Reworking a Nanobody Against a Ferrimonas Host Attachment Protein

The target is a host attachment protein from Ferrimonas, and the binder is a nanobody; residues in both are numbered sequentially along the chains shown.

Target sequence: MPDTWVLVADSCHARFFTNEQASGPIVEQYALTNPSGRLHRGDIVSDRQGHNRKGDMGHEAKAQQEGISRFASSVCETLEQARNEGELGKLYVVAPPQFLGELRKHQSTPLQKHVAQELGKNLATSDVDTIRDALPNRL

Starting binder sequence: QVQLVESGGGLVQAGGSLRLSCAASGITFSNKILAWYRQDPGKQRALVARIIGNIAKKYDDSVKGRFTISRDNAKNTVHLQMNSLKPEDTAVYYCNAYDPVEKEDYWGQGTQVTVSS

Computed backbone of the complex, before any changes:
Amino acid sequence: MPDTWVLVADSCHARFFTNEQASGPIVEQYALTNPSGRLHRGDIVSDRQGHNRKGDMGHEAKAQQEGISRFASSVCETLEQARNEGELGKLYVVAPPQFLGELRKHQSTPLQKHVAQELGKNLATSDVDTIRDALPNRL
Amino acid sequence: QVQLVESGGGLVQAGGSLRLSCAASGITFSNKILAWYRQDPGKQRALVARIIGNIAKKYDDSVKGRFTISRDNAKNTVHLQMNSLKPEDTAVYYCNAYDPVEKEDYWGQGTQVTVSS
Repeated sequence: MPDTWVLVADSCHARFFTNEQASGPIVEQYALTNPSGRLHRGDIVSDRQGHNRKGDMGHEAKAQQEGISRFASSVCETLEQARNEGELGKLYVVAPPQFLGELRKHQSTPLQKHVAQELGKNLATSDVDTIRDALPNRL
Repeated sequence: QVQLVESGGGLVQAGGSLRLSCAASGITFSNKILAWYRQDPGKQRALVARIIGNIAKKYDDSVKGRFTISRDNAKNTVHLQMNSLKPEDTAVYYCNAYDPVEKEDYWGQGTQVTVSS
């Protein structure tokens, strides 16, 4: 029987957990990091001035959004490979609402059928116990 | 500079075993999808085994039950344990690491496995 998976992600991090026993723990098995999920460089200082920065903000925001979209695609590609390999059972997705939207854009119809529940929370940097407590008692 | 180096290939009699190893420099395997491919003369590379994380594994049907893929993220290595070898397992075996974020494949140079009857 394929395990239940829990994806906990935001635009910068994706952590993949498995759960063998419905009331049991989750175990982190894999993680991806998106360096393009943040635009916190010296350009942030210029944005604080709020002047003719829309061109620069537009290019940086567009690059950030493209990076976030590519990241969501890579997360879904990872899940799709697990599904194709017969290793993906039920899938729980925990992510902020904006990133849930990005993930849905990249999910194939068969992958969407594995999604048991979505939680609109950012727990991507939380410890495993906090994540487990946010999930249903039986997965 | 990314480099994947395979080792552990060679000549073995049918029924024997080999353990292939692949060590990486310039990239970190822990966030890569890792695989072994084989190539027969005049043919395209074919998947032998793939591993996602620590437990999501796929094998070609011809090697199921005989081959085992594993990874050691601390040593930045991936392995293929090849048991009950048959002459038809003779091929060049390649280590592959796929970065799903950058959408890039990295390949080793290959190691020859030859199984004699």

The structures and the changes in binding described here all come from a computational model, and none has been measured.

The first round makes the change K58→S in the binder's second CDR loop. In the starting design, which is also the first working design, the K58 side chain lies against E85, an acidic residue on a target helix. With K58→S in place, binding to the target is predicted to be weaker than for the working design, so K58 stays. The model finds no reliable placement for the variant, which leaves no new contacts to read. A likely reason is that serine is too short and lacks the positive charge that suits lysine to an acidic neighbor.

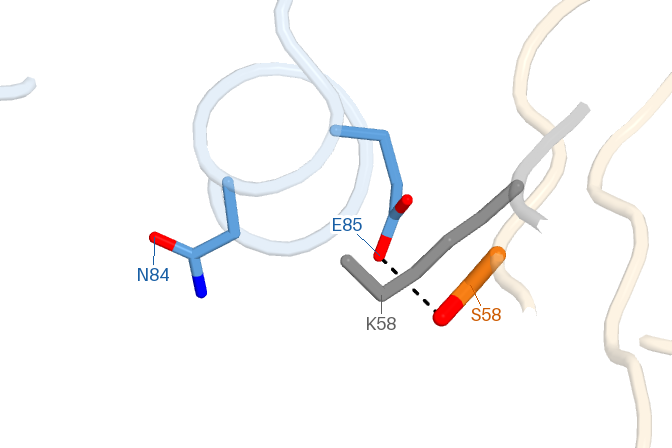
K58→S in the binder, with the old side chain in gray, the new one in orange, and target residues N84 and E85 in blue. The close-ups each come from a single predicted structure, whose polar contacts are dashed; the discussion ignores those that don't recur across predictions.

The next round turns to G53 in the same loop and makes the change G53→M. Glycine has no side chain, and here it only grazes the target's Q29 and Y30, neighbors on a strand. For the G53→M variant, the interface with the target is predicted to bind worse, and glycine is kept. Again the model does not settle on a dependable arrangement. Methionine is long and bulky, and it may simply be too large for a spot where glycine sits so close to the target.

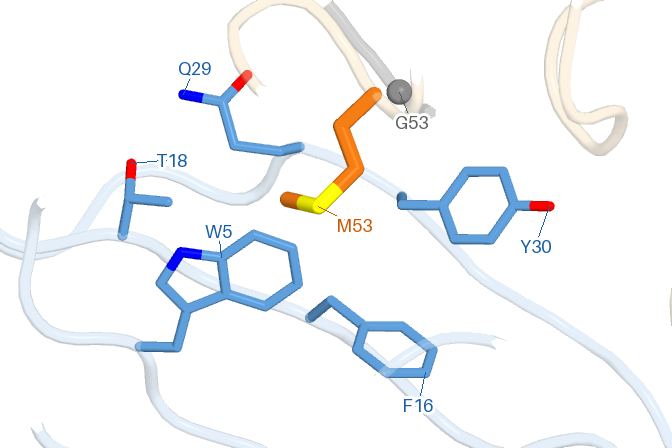
G53→M in the binder, shown with target residues W5, F16, T18, Q29 and Y30.

One position earlier in the loop is I52, where the change is I52→V. The isoleucine rests against the target's Y30 on the strand and against Q81 and A82 on the helix, so it touches both elements at once. Adding I52→V to the binder should make binding weaker, according to the model, and the working design is unchanged. No trustworthy pose comes out for the variant. Valine is just as greasy but one carbon smaller, so a plausible cause is the loss of some buried hydrophobic surface.

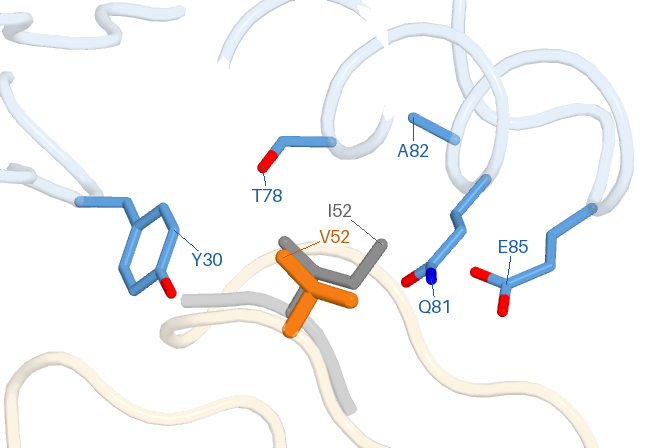
I52→V in the binder, shown with target residues Y30, T78, Q81, A82 and E85.

The third CDR loop is next, with the change P100→V. In the working design P100 sits against L32 on the target strand. With P100→V in place, binding to the target is predicted to be stronger than for the working design, and V100 is carried forward. The valine keeps the contact with L32 and adds S74 and E77 on the helix, while its backbone forms a hydrogen bond to S74. Valine's backbone is freer to hydrogen-bond than that of proline, whose ring closes onto it, and this may account for part of the gain.

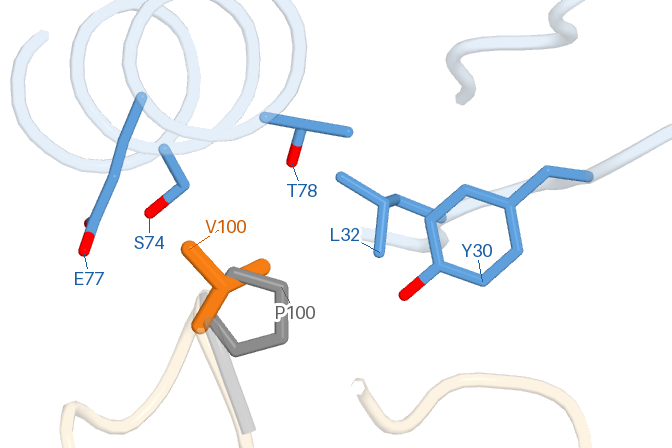
P100→V in the binder, shown with target residues Y30, L32, S74, E77 and T78.

With V100 now in the working design, position 53 is tried again, this time as G53→T. The glycine still does little more than brush Q29 and Y30. For the G53→T variant, the interface with the target is predicted to bind no differently, and the working design keeps its glycine. The threonine does settle against Q29, but that contact brings no predicted benefit. Compared with methionine, its smaller side chain is probably easier to accommodate.

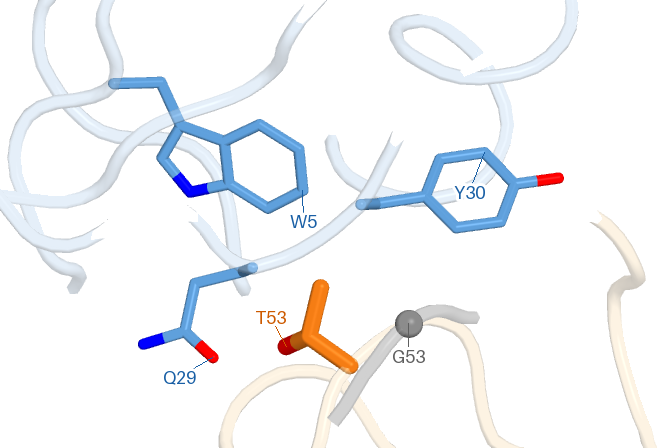
G53→T in the binder, shown with target residues W5, Q29 and Y30.

Position 52 also returns, with the change I52→A. The isoleucine is still lodged against the target's Y30, Q81 and A82. Adding I52→A to the binder should make binding much weaker, the model predicts, and I52 remains. The variant has no pose worth interpreting. Alanine is smaller still than valine and keeps very little of the hydrophobic side chain, which fits a larger predicted loss.

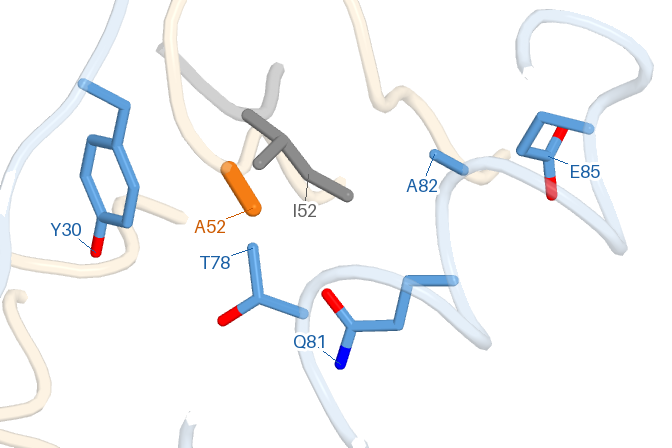
I52→A in the binder, shown with target residues Y30, T78, Q81, A82 and E85.

The following round makes the change R50→H, at the start of the same loop. R50 forms a salt bridge with the target's E85, pairing a positive side chain with a negative one. With R50→H in place, binding to the target is predicted to be far weaker than for the working design, and the arginine is retained. The model offers no confident placement here either. Histidine is shorter than arginine and mostly uncharged at neutral pH, so it is probably a poor partner for the glutamate.

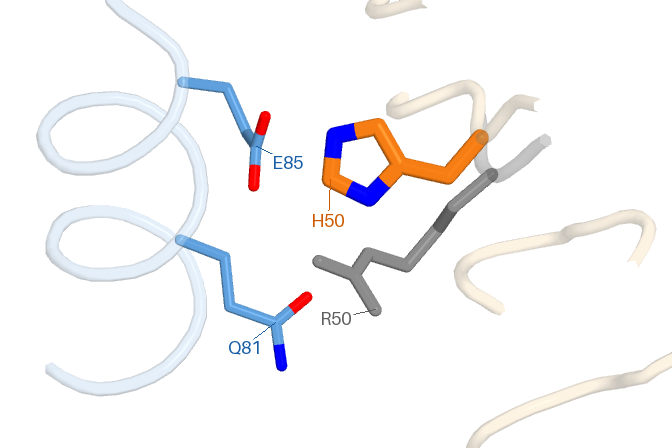
R50→H in the binder, shown with target residues Q81 and E85.

Next comes I55→R, further along the second CDR loop. I55 lies against T18 and Q29, both on target strands, and makes only nonpolar use of a neighborhood that also holds the acidic residues D3 and E20. For the I55→R variant, the interface with the target is predicted to bind better, and R55 joins V100 in the working design. The arginine forms salt bridges with D3 and E20 and also packs along E20 and Q29. Opposite charge is the likely reason: isoleucine has nothing to offer two acids, while arginine can pair with both.

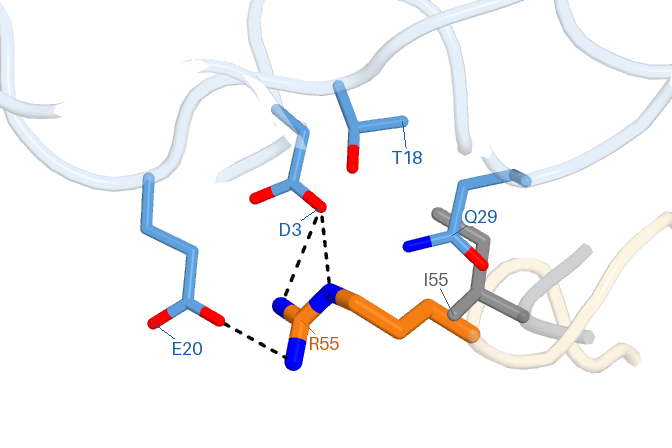
I55→R in the binder, shown with target residues D3, T18, E20 and Q29.

The change K32→L moves to the first CDR loop. K32 has only a marginal contact with the target's Y30. Adding K32→L to the binder should make binding much weaker, by the model's estimate, and the lysine stays. The new leucine holds no lasting contact with the target, and its surroundings shift. The binder's N31 gives up its backbone hydrogen bond to Y30, packing instead on the target's L32, while its side chain hydrogen-bonds to the backbone of T33. The side chain of N54 gains a hydrogen bond to the backbone of Q29, but I52 loses A82 and A56 loses W5. These mixed exchanges do not clearly explain so large a drop.

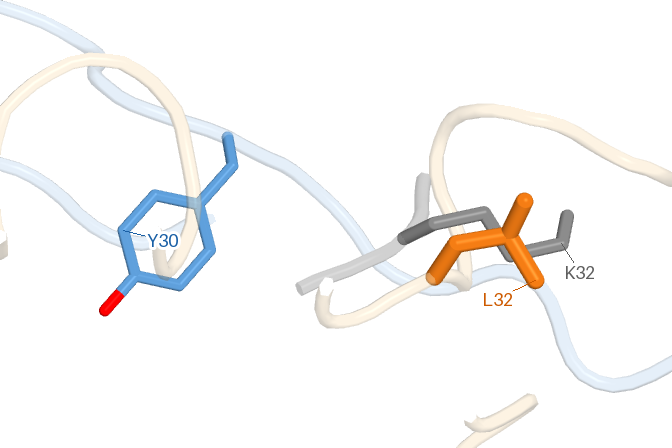
K32→L in the binder, shown with target residue Y30.

Position 58 comes up again with K58→R. The lysine still lies along the target's E85. With K58→R in place, binding to the target is predicted to be weaker than for the working design, so K58 is kept once more. The arginine preserves both the positive charge and the contact with E85, so the listed contacts do not explain the loss. Charge alone is evidently not enough for the model here.

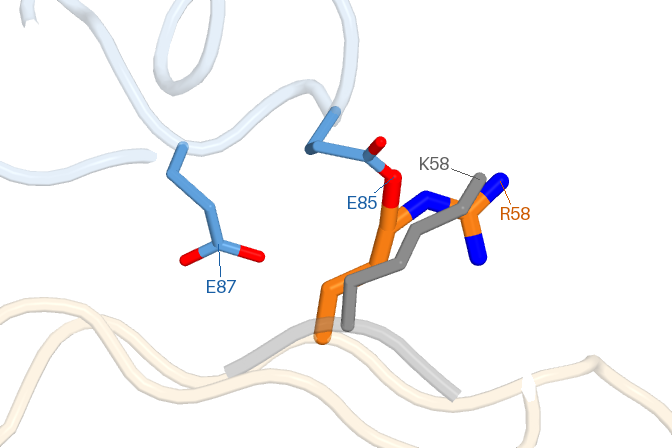
K58→R in the binder, shown with target residues E85 and E87.

Back in the first CDR loop, the change is I33→W. I33 makes slight contact with Y30 on the target strand and Q81 on the helix. For the I33→W variant, the interface with the target is predicted to bind far better, and W33 enters the working design beside V100 and R55. The tryptophan hydrogen-bonds to Y30 and packs broadly over Y30, E77, T78 and Q81. Elsewhere, N54 pairs with Q29 through both its backbone and its side chain, and K103 gains a hydrogen bond to S74, while I52 no longer touches A82. The large aromatic surface of tryptophan probably fills space that isoleucine leaves largely unused.

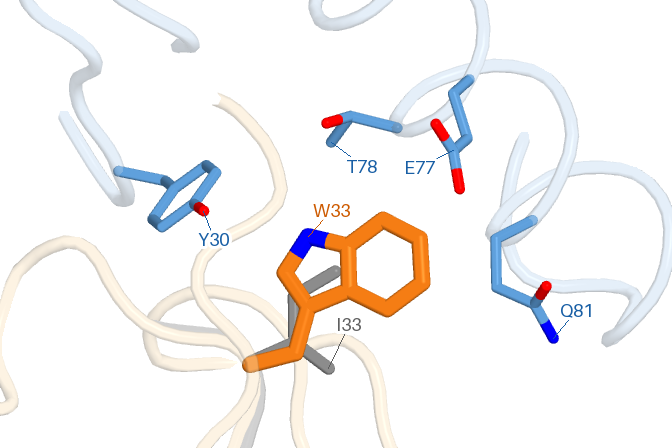
I33→W in the binder, shown with target residues Y30, E77, T78 and Q81.

Against this new background, position 52 is tested with I52→L. The isoleucine now packs on Y30 and Q81. Adding I52→L to the binder should make binding much weaker, the prediction runs, and I52 holds its place. The leucine scarcely meets Y30, and the side-chain hydrogen bond from N54 to the backbone of Q29 disappears. Leucine and isoleucine have the same number of carbons, so the likely issue is shape: the branch falls at a different point along the side chain.

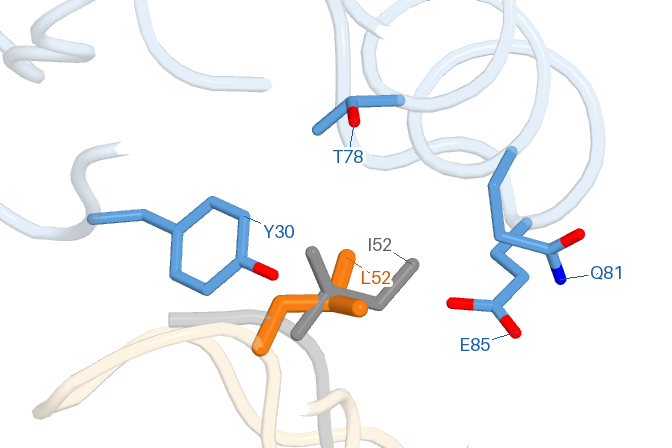
I52→L in the binder, shown with target residues Y30, T78, Q81 and E85.

The next round makes the change A56→K. The small A56 nestles against the target's W5 and E87. With A56→K in place, binding to the target is predicted to be far weaker than for the working design, and the alanine remains. The variant's own pose is too uncertain to read. Lysine's charge is opposite to that of E87, so its much greater length is the more probable problem at a site that alanine already fits closely.

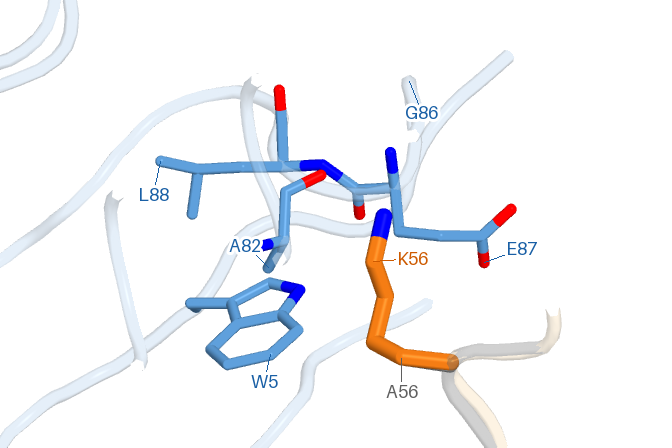
A56→K in the binder, laid onto the earlier design's pose, with target residues W5, A82, G86, E87 and L88.

In the third CDR loop, the change V101→P follows. V101 packs on two hydrophobic target residues, L32 and F71. For the V101→P variant, the interface with the target is predicted to bind far worse, and V101 is retained. No firm pose emerges. Proline is also nonpolar, so the cause may lie in its rigid ring, which restricts the backbone of the loop.

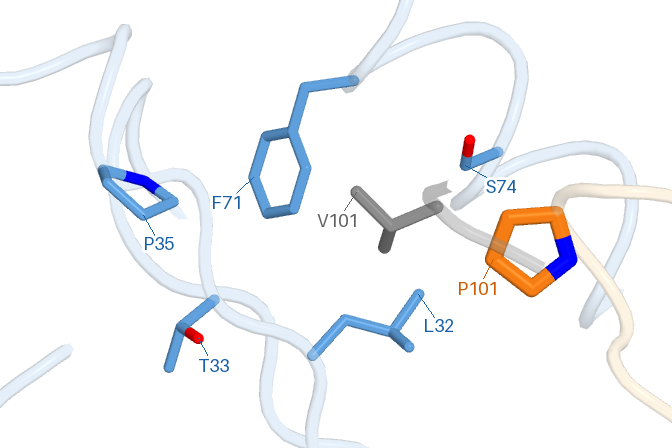
V101→P in the binder, shown with target residues L32, T33, P35, F71 and S74.

N31→D is the change in the next round, in the first CDR loop. N31 meets the target's Y30 through a backbone hydrogen bond. Adding N31→D to the binder should make binding tighter, as the model has it, and D31 is carried forward with V100, R55 and W33. The aspartate keeps the same backbone hydrogen bond and shows no new contact at this position, so the contacts do not say where the gain comes from.

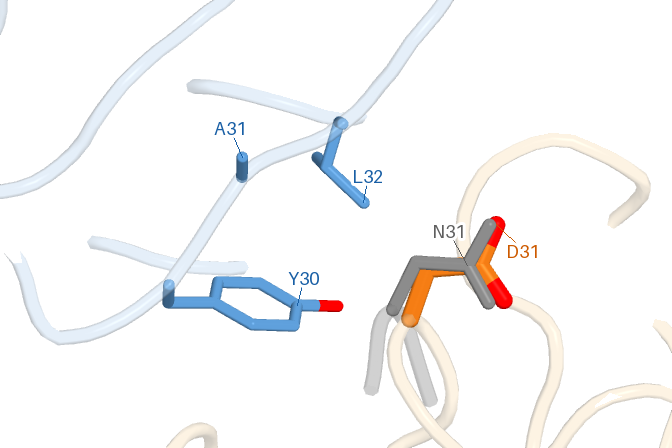
N31→D in the binder, shown with target residues Y30, A31 and L32.

Position 50 is then revisited with R50→K. The arginine still holds its salt bridge with the target's E85. With R50→K in place, binding to the target is predicted to be far weaker than for the working design, and R50 stays. The lysine hydrogen-bonds to Q81 instead of pairing with E85. R55 gains a hydrogen bond to T18 but no longer packs on E20, and A56 loses both W5 and E87. Lysine has the right charge but a shorter reach than arginine, which may be why the salt bridge is lost.

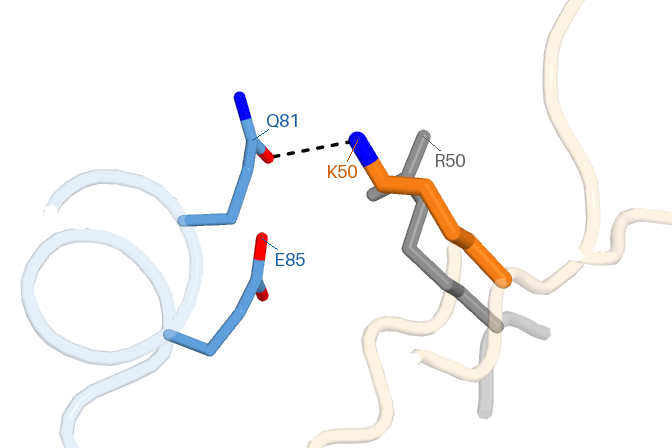
R50→K in the binder, shown with target residues Q81 and E85.

The best design overall therefore carries N31→D, I33→W, I55→R and P100→V, and it is predicted to bind far better than the starting design.

Final binder sequence: QVQLVESGGGLVQAGGSLRLSCAASGITFSDKWLAWYRQDPGKQRALVARIIGNRAKKYDDSVKGRFTISRDNAKNTVHLQMNSLKPEDTAVYYCNAYDVVEKEDYWGQGTQVTVSS

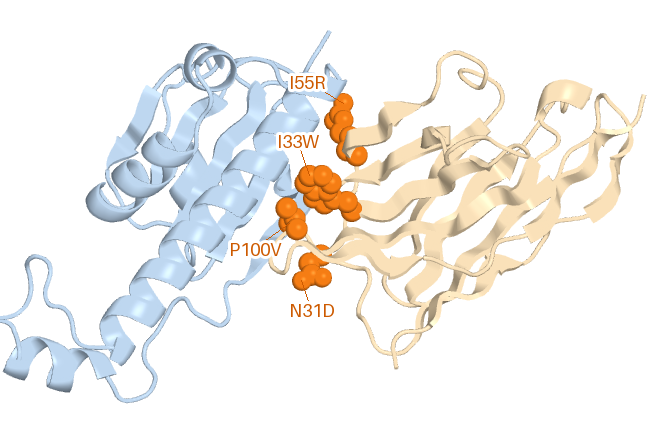
The whole complex, with the target in pale blue, the binder in pale orange, and the side chains changed from the start as orange spheres.

For this target, the predictions favor a binder that bridges the strand around Y30 and the helix running from S74 to E85. Position 33 is where size pays most: a broad aromatic side chain that can also hydrogen-bond suits the space between Y30 and Q81. Position 52 needs isoleucine itself, since valine, alanine and leucine are all predicted to be worse.

Acidic residues on the target call for positive charge, but the exact side chain matters. Arginine is favored at position 50, facing E85, where neither histidine nor lysine serves, and at position 55, facing D3 and E20. Lysine is favored at position 58, over both serine and arginine. K32 also appears worth keeping, at least over leucine, though its contacts do not show why.

In the third CDR loop, valine is favored over proline at both 100 and 101, against L32 and the neighboring helix. Position 56 favors a small residue beside W5 and E87, on the evidence of one replacement. Position 53 tolerates threonine but not methionine, and aspartate at 31 is favored for reasons the contacts leave open. The predictions advise against long side chains in the tight spots at 53 and 56, proline at 101, and swaps at 50, 52 or 58 that look conservative on paper.